# A helical minibinder for archaeal ribonuclease P protein component 3

Target, ribonuclease P protein component 3: MLNLVQSIDASRISFLSVQLSESKVIVAGDFSQEGLSKFTAEKASVSSSKAGVDFFSCKILAKKDSAELQRFLKSCDFIAVRGSSPEMCSWAANSKGVDLLLQPFSPEKCFLDVQTANVLRDSNVFVCILFSDFLECDGFRLGQLLKNAAICLRLCENAGTGVLLVSGAKNESQLRASKDMYSFGAMLGMKKEAALRAVRENPELFLKRLKK

Starting binder: MEDLVEFIKEQRERFKEFLKDDLATESGVQLFFDMKMLSAKGLINELESYIKDSKNNSPEEIKEYKKIVKEVKEIIKKVKKDFEEFMERFKKR

Co-folded model of the target and the binder:
């Protein structure tokens, strides 16, 4: 099972390997080169302990910055782009080396359209739904966020765009097991087959991209 | 507004199907229920604020908002009943 978390603290990485009981964990963040070096050292230490959990690094890009993309392309296992606008979503879809598009919607709207979803599919960029954002939202805005997430997922399903459902936890209270992400997909209107693919098959397909 | 109400109705039907799913877990059903309750309560609170604001909302709009509040409250009752019945299953394990 694959999970994605948004912590880069080295002690939290070791703690996460014990607490999650997950076999594969992506640690995503706005890494500096120093932070990435620290993560790499902790990853090596954890792997030598035979904890049975594999850790991967993921650089998050919050702006259209091709130089930054190039700087981390070889040093991180994955590159993600925040789906904070239609322009960011389109940039991610058309940028070589981008692996993930994170949360391409807000309470106000879904930022994907049919054309962008098709380009994401063709570019093999996976749309990643972060459960943590819903935990941080409440009331009327939570309802809007859920609706726009459902629109996003329908667009991806119709286009055949790969989807991942992950905790996106920023702290321990936001941690959720991958099996609960299936239930989250169902809440967002995914058909059983699509939700199961997002938590089982798609993680395996996504991780195969590391065979470069 | 109307899009959100329709989404809440669709989610109620999806909750019923999820309760029949062999892969449903107690924690997953609890998560689904909690998110549904929070979002539905949020909609009701928003509409009740509009109902109280007769300066900015016409009598026709207020009448429609009251109708929607009643519909959403009925959905909440049904979802709570379905949730309670489902959780009785897990007490037998």
């Amino acid at each position: 099972m694959l999970n994605l978390v948004q912590s880069i603290d080295a002690s939290r990485i070791s703690f996460l390997s014990v607490q999650l009981s997950e076999s594969k964990v992506i640690v995503a963040g706005d890494f500096s080169q120093e932070g990435l070096s620290k993560f790499t050292a902790e990853k090596a230490s954890v792997s030598s302990s035979k904890a049975g959990v594999d850790f991967f690094s993921c650089k998050i890009l919050a702006k259209k910055d091709s130089a930054e993309l190039q700087r981390f392309l070889k040093s991180c296992d994955f590159i993600a782009v925040r789906g904070s606008s239609p322009e960011m979503c389109s940039w991610a879809a058309n940028s070589k080396g981008v692996d993930l598009l994170l949360q391409p919607f807000s309470p106000e709207k879904c930022f994907l359209d049919v054309q962008t979803a098709n380009v994401l599919r063709d570019s093999n960029v996976f749309v990643c739904i972060l459960f943590s954002d819903f935990l941080e939202c409440d009331g009327f805005r939570l309802g809007q966020l859920l609706k726009n997430a459902a629109i996003c997922l329908r667009l991806c399903e119709n286009a055949g765009t790969g989807v991942l459902l992950v905790s996106g936890a920023k702290n321990e209270s936001q941690l959720r097991a991958s099996k609960d992400m299936y239930s989250f997909g169902a809440m967002l209107g995914m058909k059983k087959e699509a939700a199961l693919r997002a938590v089982r098959e798609n993680p395996e397909l996504f991780l195969k991209r590391l065979k470069k | 507004m109307e899009d959100l109400v329709e989404f809440i109705k669709e989610q109620r039907e999806r909750f019923k199907e999820f309760l029949k799913d062999d892969l449903a877990t107690e924690s997953g059903v609890q998560l689904f229920f909690d998110m549904k309750m929070l979002s539905a309560k949020g909609l009701i609170n928003e509409l009740e604020s509009y109902i109280k604001d007769s300066k900015n909302n016409s009598p026709e709009e207020i009448k429609e908002y009251k109708k929607i509040v009643k519909e959403v409250k009925e959905i909440i009752k049904k979802v709570k009943k379905d949730f309670e019945e489902f959780m009785e299953r897990f007490k037998k394990r």

The site is a largely helical surface of the target. Its hydrophobic residues include Phe131, Phe140, Leu142 and Met187, and its charged ones include Lys147, Asp180, Lys192 and Arg200. The 93-residue binder meets it with helix 1, helix 2 and the loop between them. Every residue cited with a number above 100 belongs to the target, and the rest belong to the binder.

All structures and binding effects described here are computed, not measured. Each candidate is made from the running best, initially the starting binder, and compared with it.

## The Phe140 edge and the Tyr182 face

The binder is first changed by Leu43Ala, which shortens a helix 2 side chain resting against the target's Phe140. What follows for predicted binding is no net effect, and the running best stands. Ala43 only grazes the ring, so the leucine contact seems to contribute little.

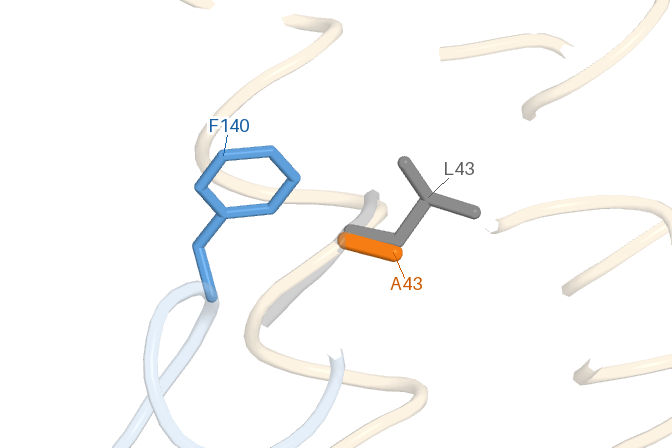
Leu43Ala beside target Phe140, with the old side chain in gray, the new one in orange and target residues in blue. Here and below, any dashes link polar atoms that lie close in one sampled model; the description keeps to bonds found in a majority of the models.

Phe18, in helix 1, lies against the target's Tyr182, Ser183 and Ala186. Phe18Tyr makes for a better binder in the model and becomes the running best. Tyr18 keeps Tyr182 and Ser183 but not Ala186, while in the loop Asp22 gains a salt bridge to Lys192 and Leu23 settles against that lysine. The added hydroxyl shows no hydrogen bond to the target, so the benefit may come indirectly, through a better seated loop.

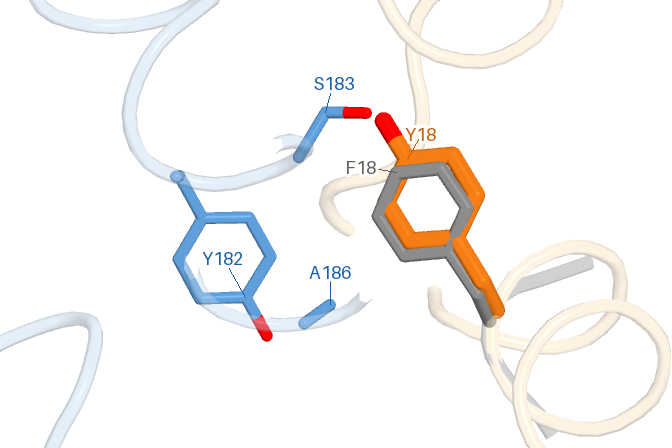
Phe18Tyr with target Tyr182, Ser183 and Ala186.

Leu43Trp places a large aromatic side chain where leucine meets Phe140. Our model suggests that this greatly hinders recognition of the target, and it is discarded. Trp43 reaches Phe140, Gly143 and Gln144, but the binder's Met1 and Leu4 lose Phe140, and Asp3 loses Lys147. The indole probably crowds the start of helix 1 away from the target.

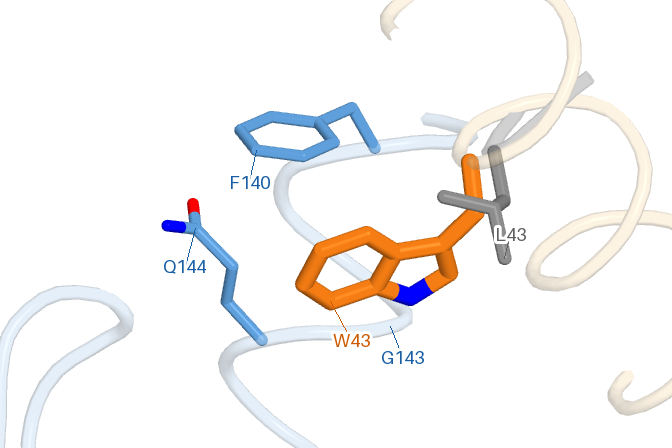
Leu43Trp with target Phe140, Gly143 and Gln144.

Asp21, in the loop, lies against and hydrogen-bonds to Tyr182, and forms a salt bridge with Lys192. After Asp21Asn, the predicted affinity is lower, so aspartate stays. Asn21 preserves the Tyr182 interactions but cannot form the salt bridge. Since the two side chains are nearly the same shape, the missing charge is the likely cause.

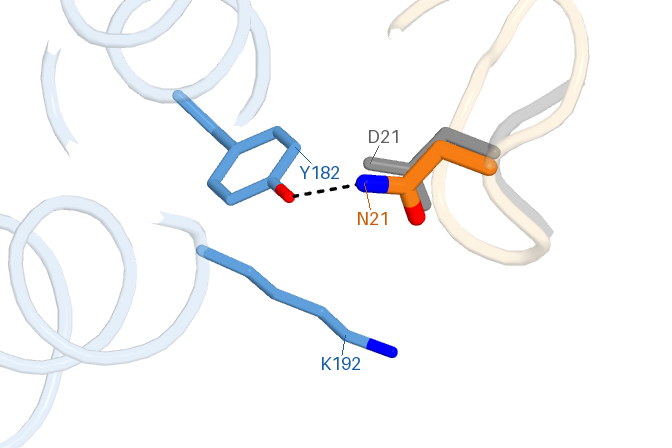
Asp21Asn with target Tyr182 and Lys192.

Asp22Glu + Leu43Ala lengthens another acid paired with Lys192 and again trims the leucine at Phe140. In the model, this candidate appears to bind less tightly, and it is dropped. Glu22 retains the salt bridge, and Ala43 skims Phe140. Because Leu43Ala was neutral earlier, suspicion falls on the more flexible glutamate, although it is not tested alone and the contacts do not explain the loss.

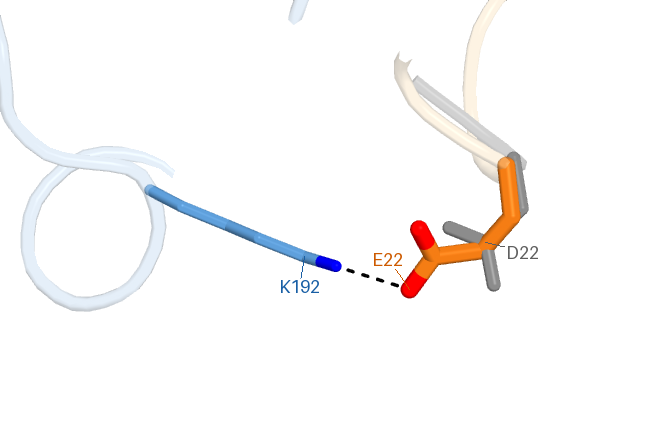
Asp22Glu with target Lys192.

## Helix 2 and the surface around Ser183

Asn45, in helix 2, has no stable contact with the target. The computed outcome of Asn45Arg is no real change in binding, and the running best is retained. Arg45 finds no lasting partner either, which probably explains why the added charge matters so little.

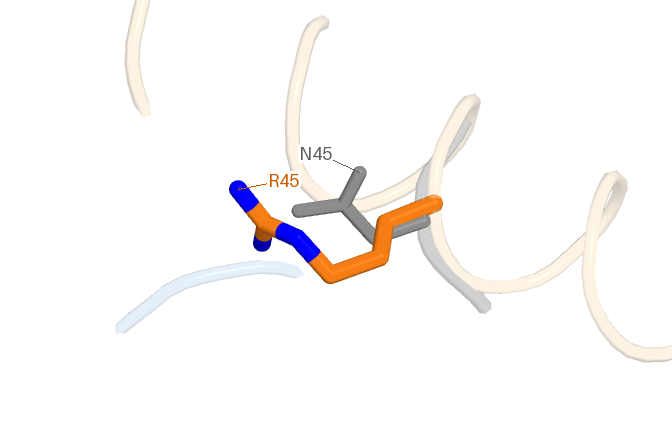
Asn45Arg, with no target residue near enough to be drawn.

The binder is next changed by Arg14Asp + Gly28Trp. In the running best, Arg14 touches the target's Gly189, and the backbone of Gly28 hydrogen-bonds to Ser183. No net effect on binding is predicted, and neither substitution is kept. Asp14 still touches Gly189, while Trp28 spreads over Phe131, Asp180, Met181, Ser183 and Phe184 without the backbone bond. Tyr18 gains a hydrogen bond to Ser183, but Gln11 loses its bond to the Met187 backbone, and Met1 and Asp3 lose their contacts. Gains and losses may cancel.

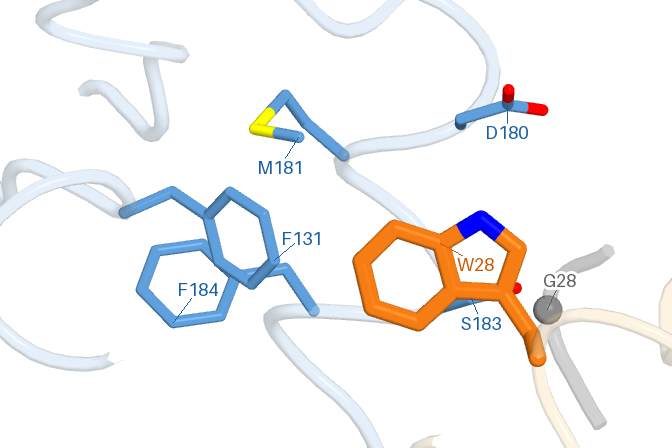
Gly28Trp with target Phe131, Asp180, Met181, Ser183 and Phe184.

Tyr18Trp + Phe32Tyr enlarges two aromatic residues: Tyr18, against Tyr182 and Ser183, and Phe32, against Ala186 and Met187. The pair makes for a far worse binder in the model and is set aside. Trp18 touches Tyr182, Ala186 and Ala195, Tyr32 keeps only Met187, and both Asp22 and Leu23 part from Lys192. The indole may displace the loop, or the new hydroxyl may suit its nonpolar surroundings poorly; this candidate cannot separate the two.

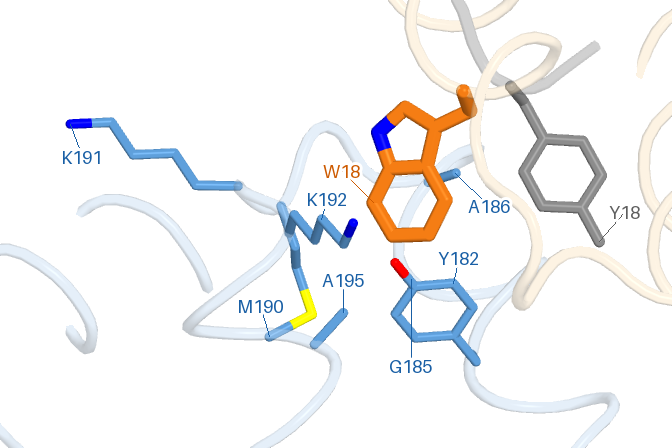
Tyr18Trp with nearby target residues, including Tyr182, Ala186, Lys192 and Ala195.

## The loop and the flank of helix 2

Asp21Arg + Leu23Pro replaces the aspartate that engages Tyr182 and Lys192, along with the leucine lying against Tyr182, Lys192 and Leu196. Our model suggests that this severely hinders recognition, and it is not carried forward. Arg21 hydrogen-bonds to the Met190 backbone and lies beside Lys192, placing like charges where there was a salt bridge. Pro23 only brushes Arg200, and neither residue holds Tyr182. The charge reversal fits the earlier loss with asparagine, but proline's constrained backbone may also contribute.

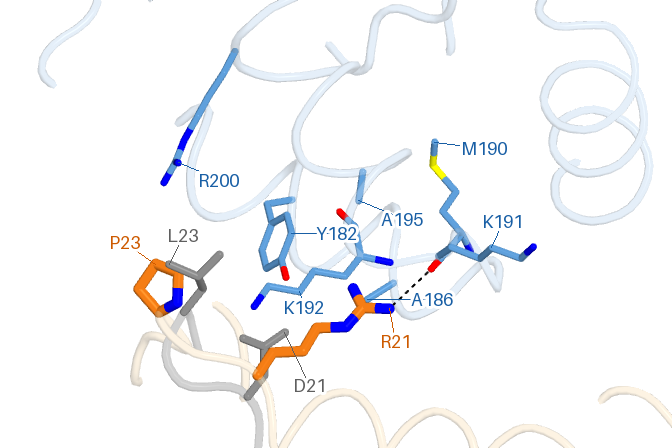
Asp21Arg + Leu23Pro with nearby target residues, including Tyr182, Met190, Lys192 and Arg200.

Leu43Thr puts a small polar residue in place of the leucine at Phe140. After this substitution, the predicted affinity is about the same, and leucine remains. Thr43, like alanine, makes only glancing contact. Together, the variants suggest that this position tolerates smaller side chains much more readily than added bulk.

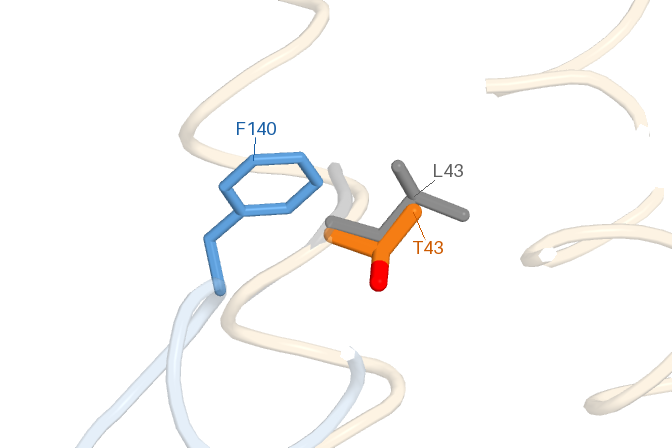
Leu43Thr with target Phe140.

Leu23Lys gives a positive charge to the loop position touching Tyr182, Lys192 and Leu196. In the model, the binder appears to bind about as tightly, so the running best is unchanged. Lys23 keeps only the Tyr182 contact and approaches the like-charged Arg200. The contacts do not explain this tolerance, though a flexible lysine may be able to turn its charge toward solvent.

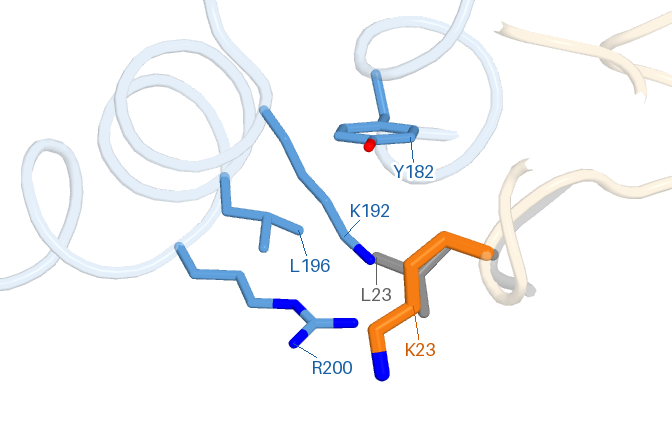
Leu23Lys with target Tyr182, Lys192, Leu196 and Arg200.

Leu23Glu gives the same position a negative charge. The computed outcome is a gain in binding, and this becomes the running best. Glu23 gives up Lys192 but still lies against Tyr182 and Leu196, and it forms a salt bridge with Arg200. The binder's Leu31 also gains contact with Asp180. Glutamate probably suits this spot because its methylene groups preserve some packing while its carboxylate pairs with the arginine.

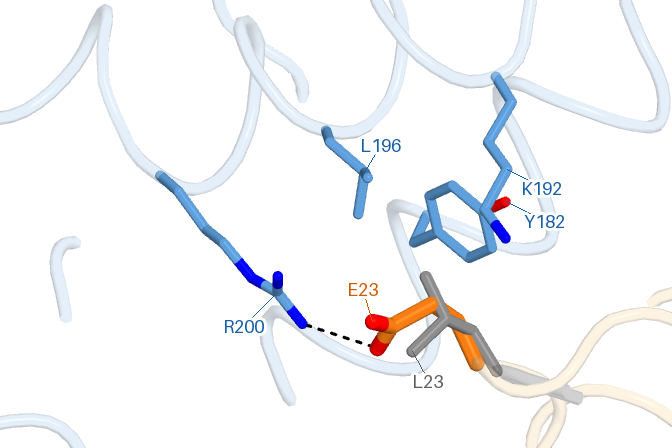
Leu23Glu with target Tyr182, Lys192, Leu196 and Arg200.

## The hydrophobic centre and its rim

The binder is now changed by Leu31Thr + Phe32Thr. Leu31 touches the target's Phe131, Asp180 and Phe184, while Phe32 covers Ala186 and Met187. What follows is a predicted impairment, and both original residues stay. Thr31 keeps only Phe131, Thr32 keeps only Met187, and Gly28 loses its bond to Ser183. New hydrogen bonds from Arg14 and Thr25 do not make up the difference. The threonines probably leave the nonpolar surface underfilled and may also weaken the helix, though their separate effects are unknown.

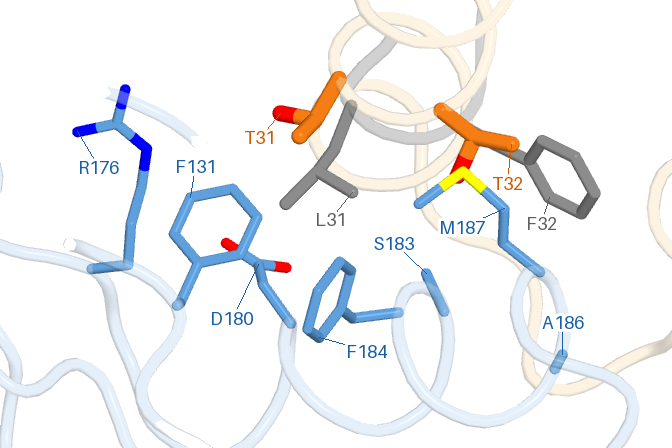
Leu31Thr + Phe32Thr with nearby target residues, including Phe131, Asp180, Phe184, Ala186 and Met187.

Arg14Asn + Lys36Phe replaces the arginine against Gly189 and a helix 2 lysine that grazes Met187. The pair makes for a better binder in the model and becomes the running best. Asn14 hydrogen-bonds to the backbone of Ala186 and Met187, while Phe36 is as marginal a contact as the lysine was. Tyr18 regains Ala186 and Leu38 meets Leu142, although Gln11 no longer lies against Met187. A short amide is well suited to bonding with exposed backbone, which offers a plausible explanation, but neither substitution is tested alone.

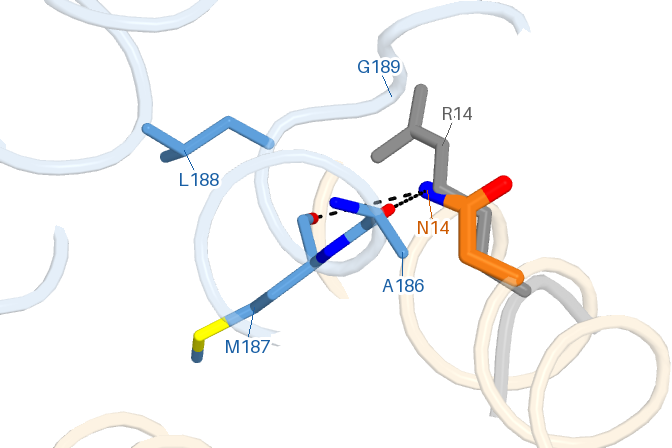
Arg14Asn with target Ala186, Met187, Leu188 and Gly189.

Glu23Leu + Ser39Glu removes the glutamate that touches Tyr182 and Leu196 and pairs with Arg200, and replaces a serine lying against Leu142. Our model suggests that this has little effect on recognition, and the running best stands. Leu23 keeps the packing without the salt bridge, Glu39 meets Gly143 and Leu146 instead of Leu142, and Asn14 loses its bond to Met187. Given the earlier preference for Glu23, Glu39 may be compensating, or the salt bridge may matter less in this background.

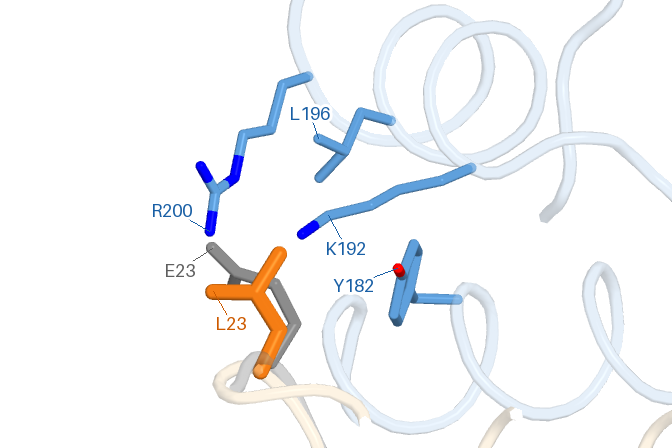
Glu23Leu with target Tyr182, Lys192, Leu196 and Arg200.

## What the target asks of a binder

The best design overall carries Arg14Asn + Phe18Tyr + Leu23Glu + Lys36Phe. It is predicted to bind far better than the starting binder, and its interface is modelled with confidence.

Final binder: MEDLVEFIKEQRENFKEYLKDDEATESGVQLFFDMFMLSAKGLINELESYIKDSKNNSPEEIKEYKKIVKEVKEIIKKVKKDFEEFMERFKKR

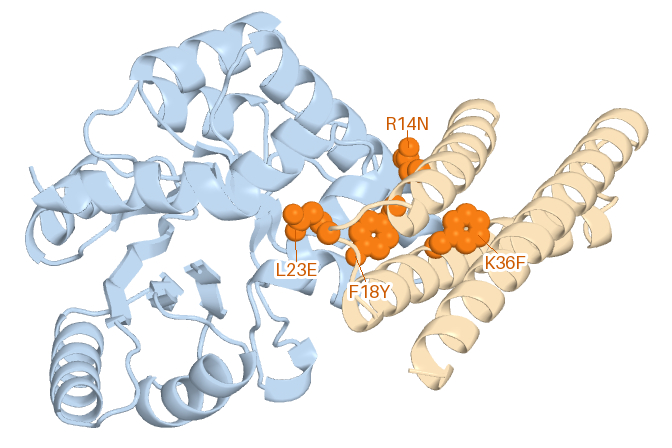
The final complex, with the target in pale blue, the binder in pale orange and the side chains that differ from the start as orange spheres.

The predictions favor a hydrophobic centre with a polar rim. Binder Leu31, Phe32 and Met35 cover the target's Phe131, Phe134, Leu142, Phe184, Ala186 and Met187, while Leu4 and Phe7 extend the interface toward Phe140 and Leu146. Of these binder positions, only 31 and 32 are varied, and together they favor large nonpolar side chains over threonine.

At the rim, the predictions favor tyrosine at 18 against Tyr182 and an acidic loop, with Asp21 and Asp22 facing Lys192 and Glu23 facing Arg200. Asn14, bonded to the target backbone, is favored in combination with Phe36. Position 43 accepts leucine, alanine or threonine, and position 45 appears permissive.

The changes to avoid, according to the predictions, are removing the negative charge at 21, placing tryptophan at 43, and shrinking or enlarging the tested pairs, whether as threonines at 31 and 32 or as Trp18 with Tyr32. Arg21 with Pro23 is strongly disfavored, and lengthening Asp22 is suspect. Extra bulk seems to offer no advantage on this surface when it displaces contacts elsewhere.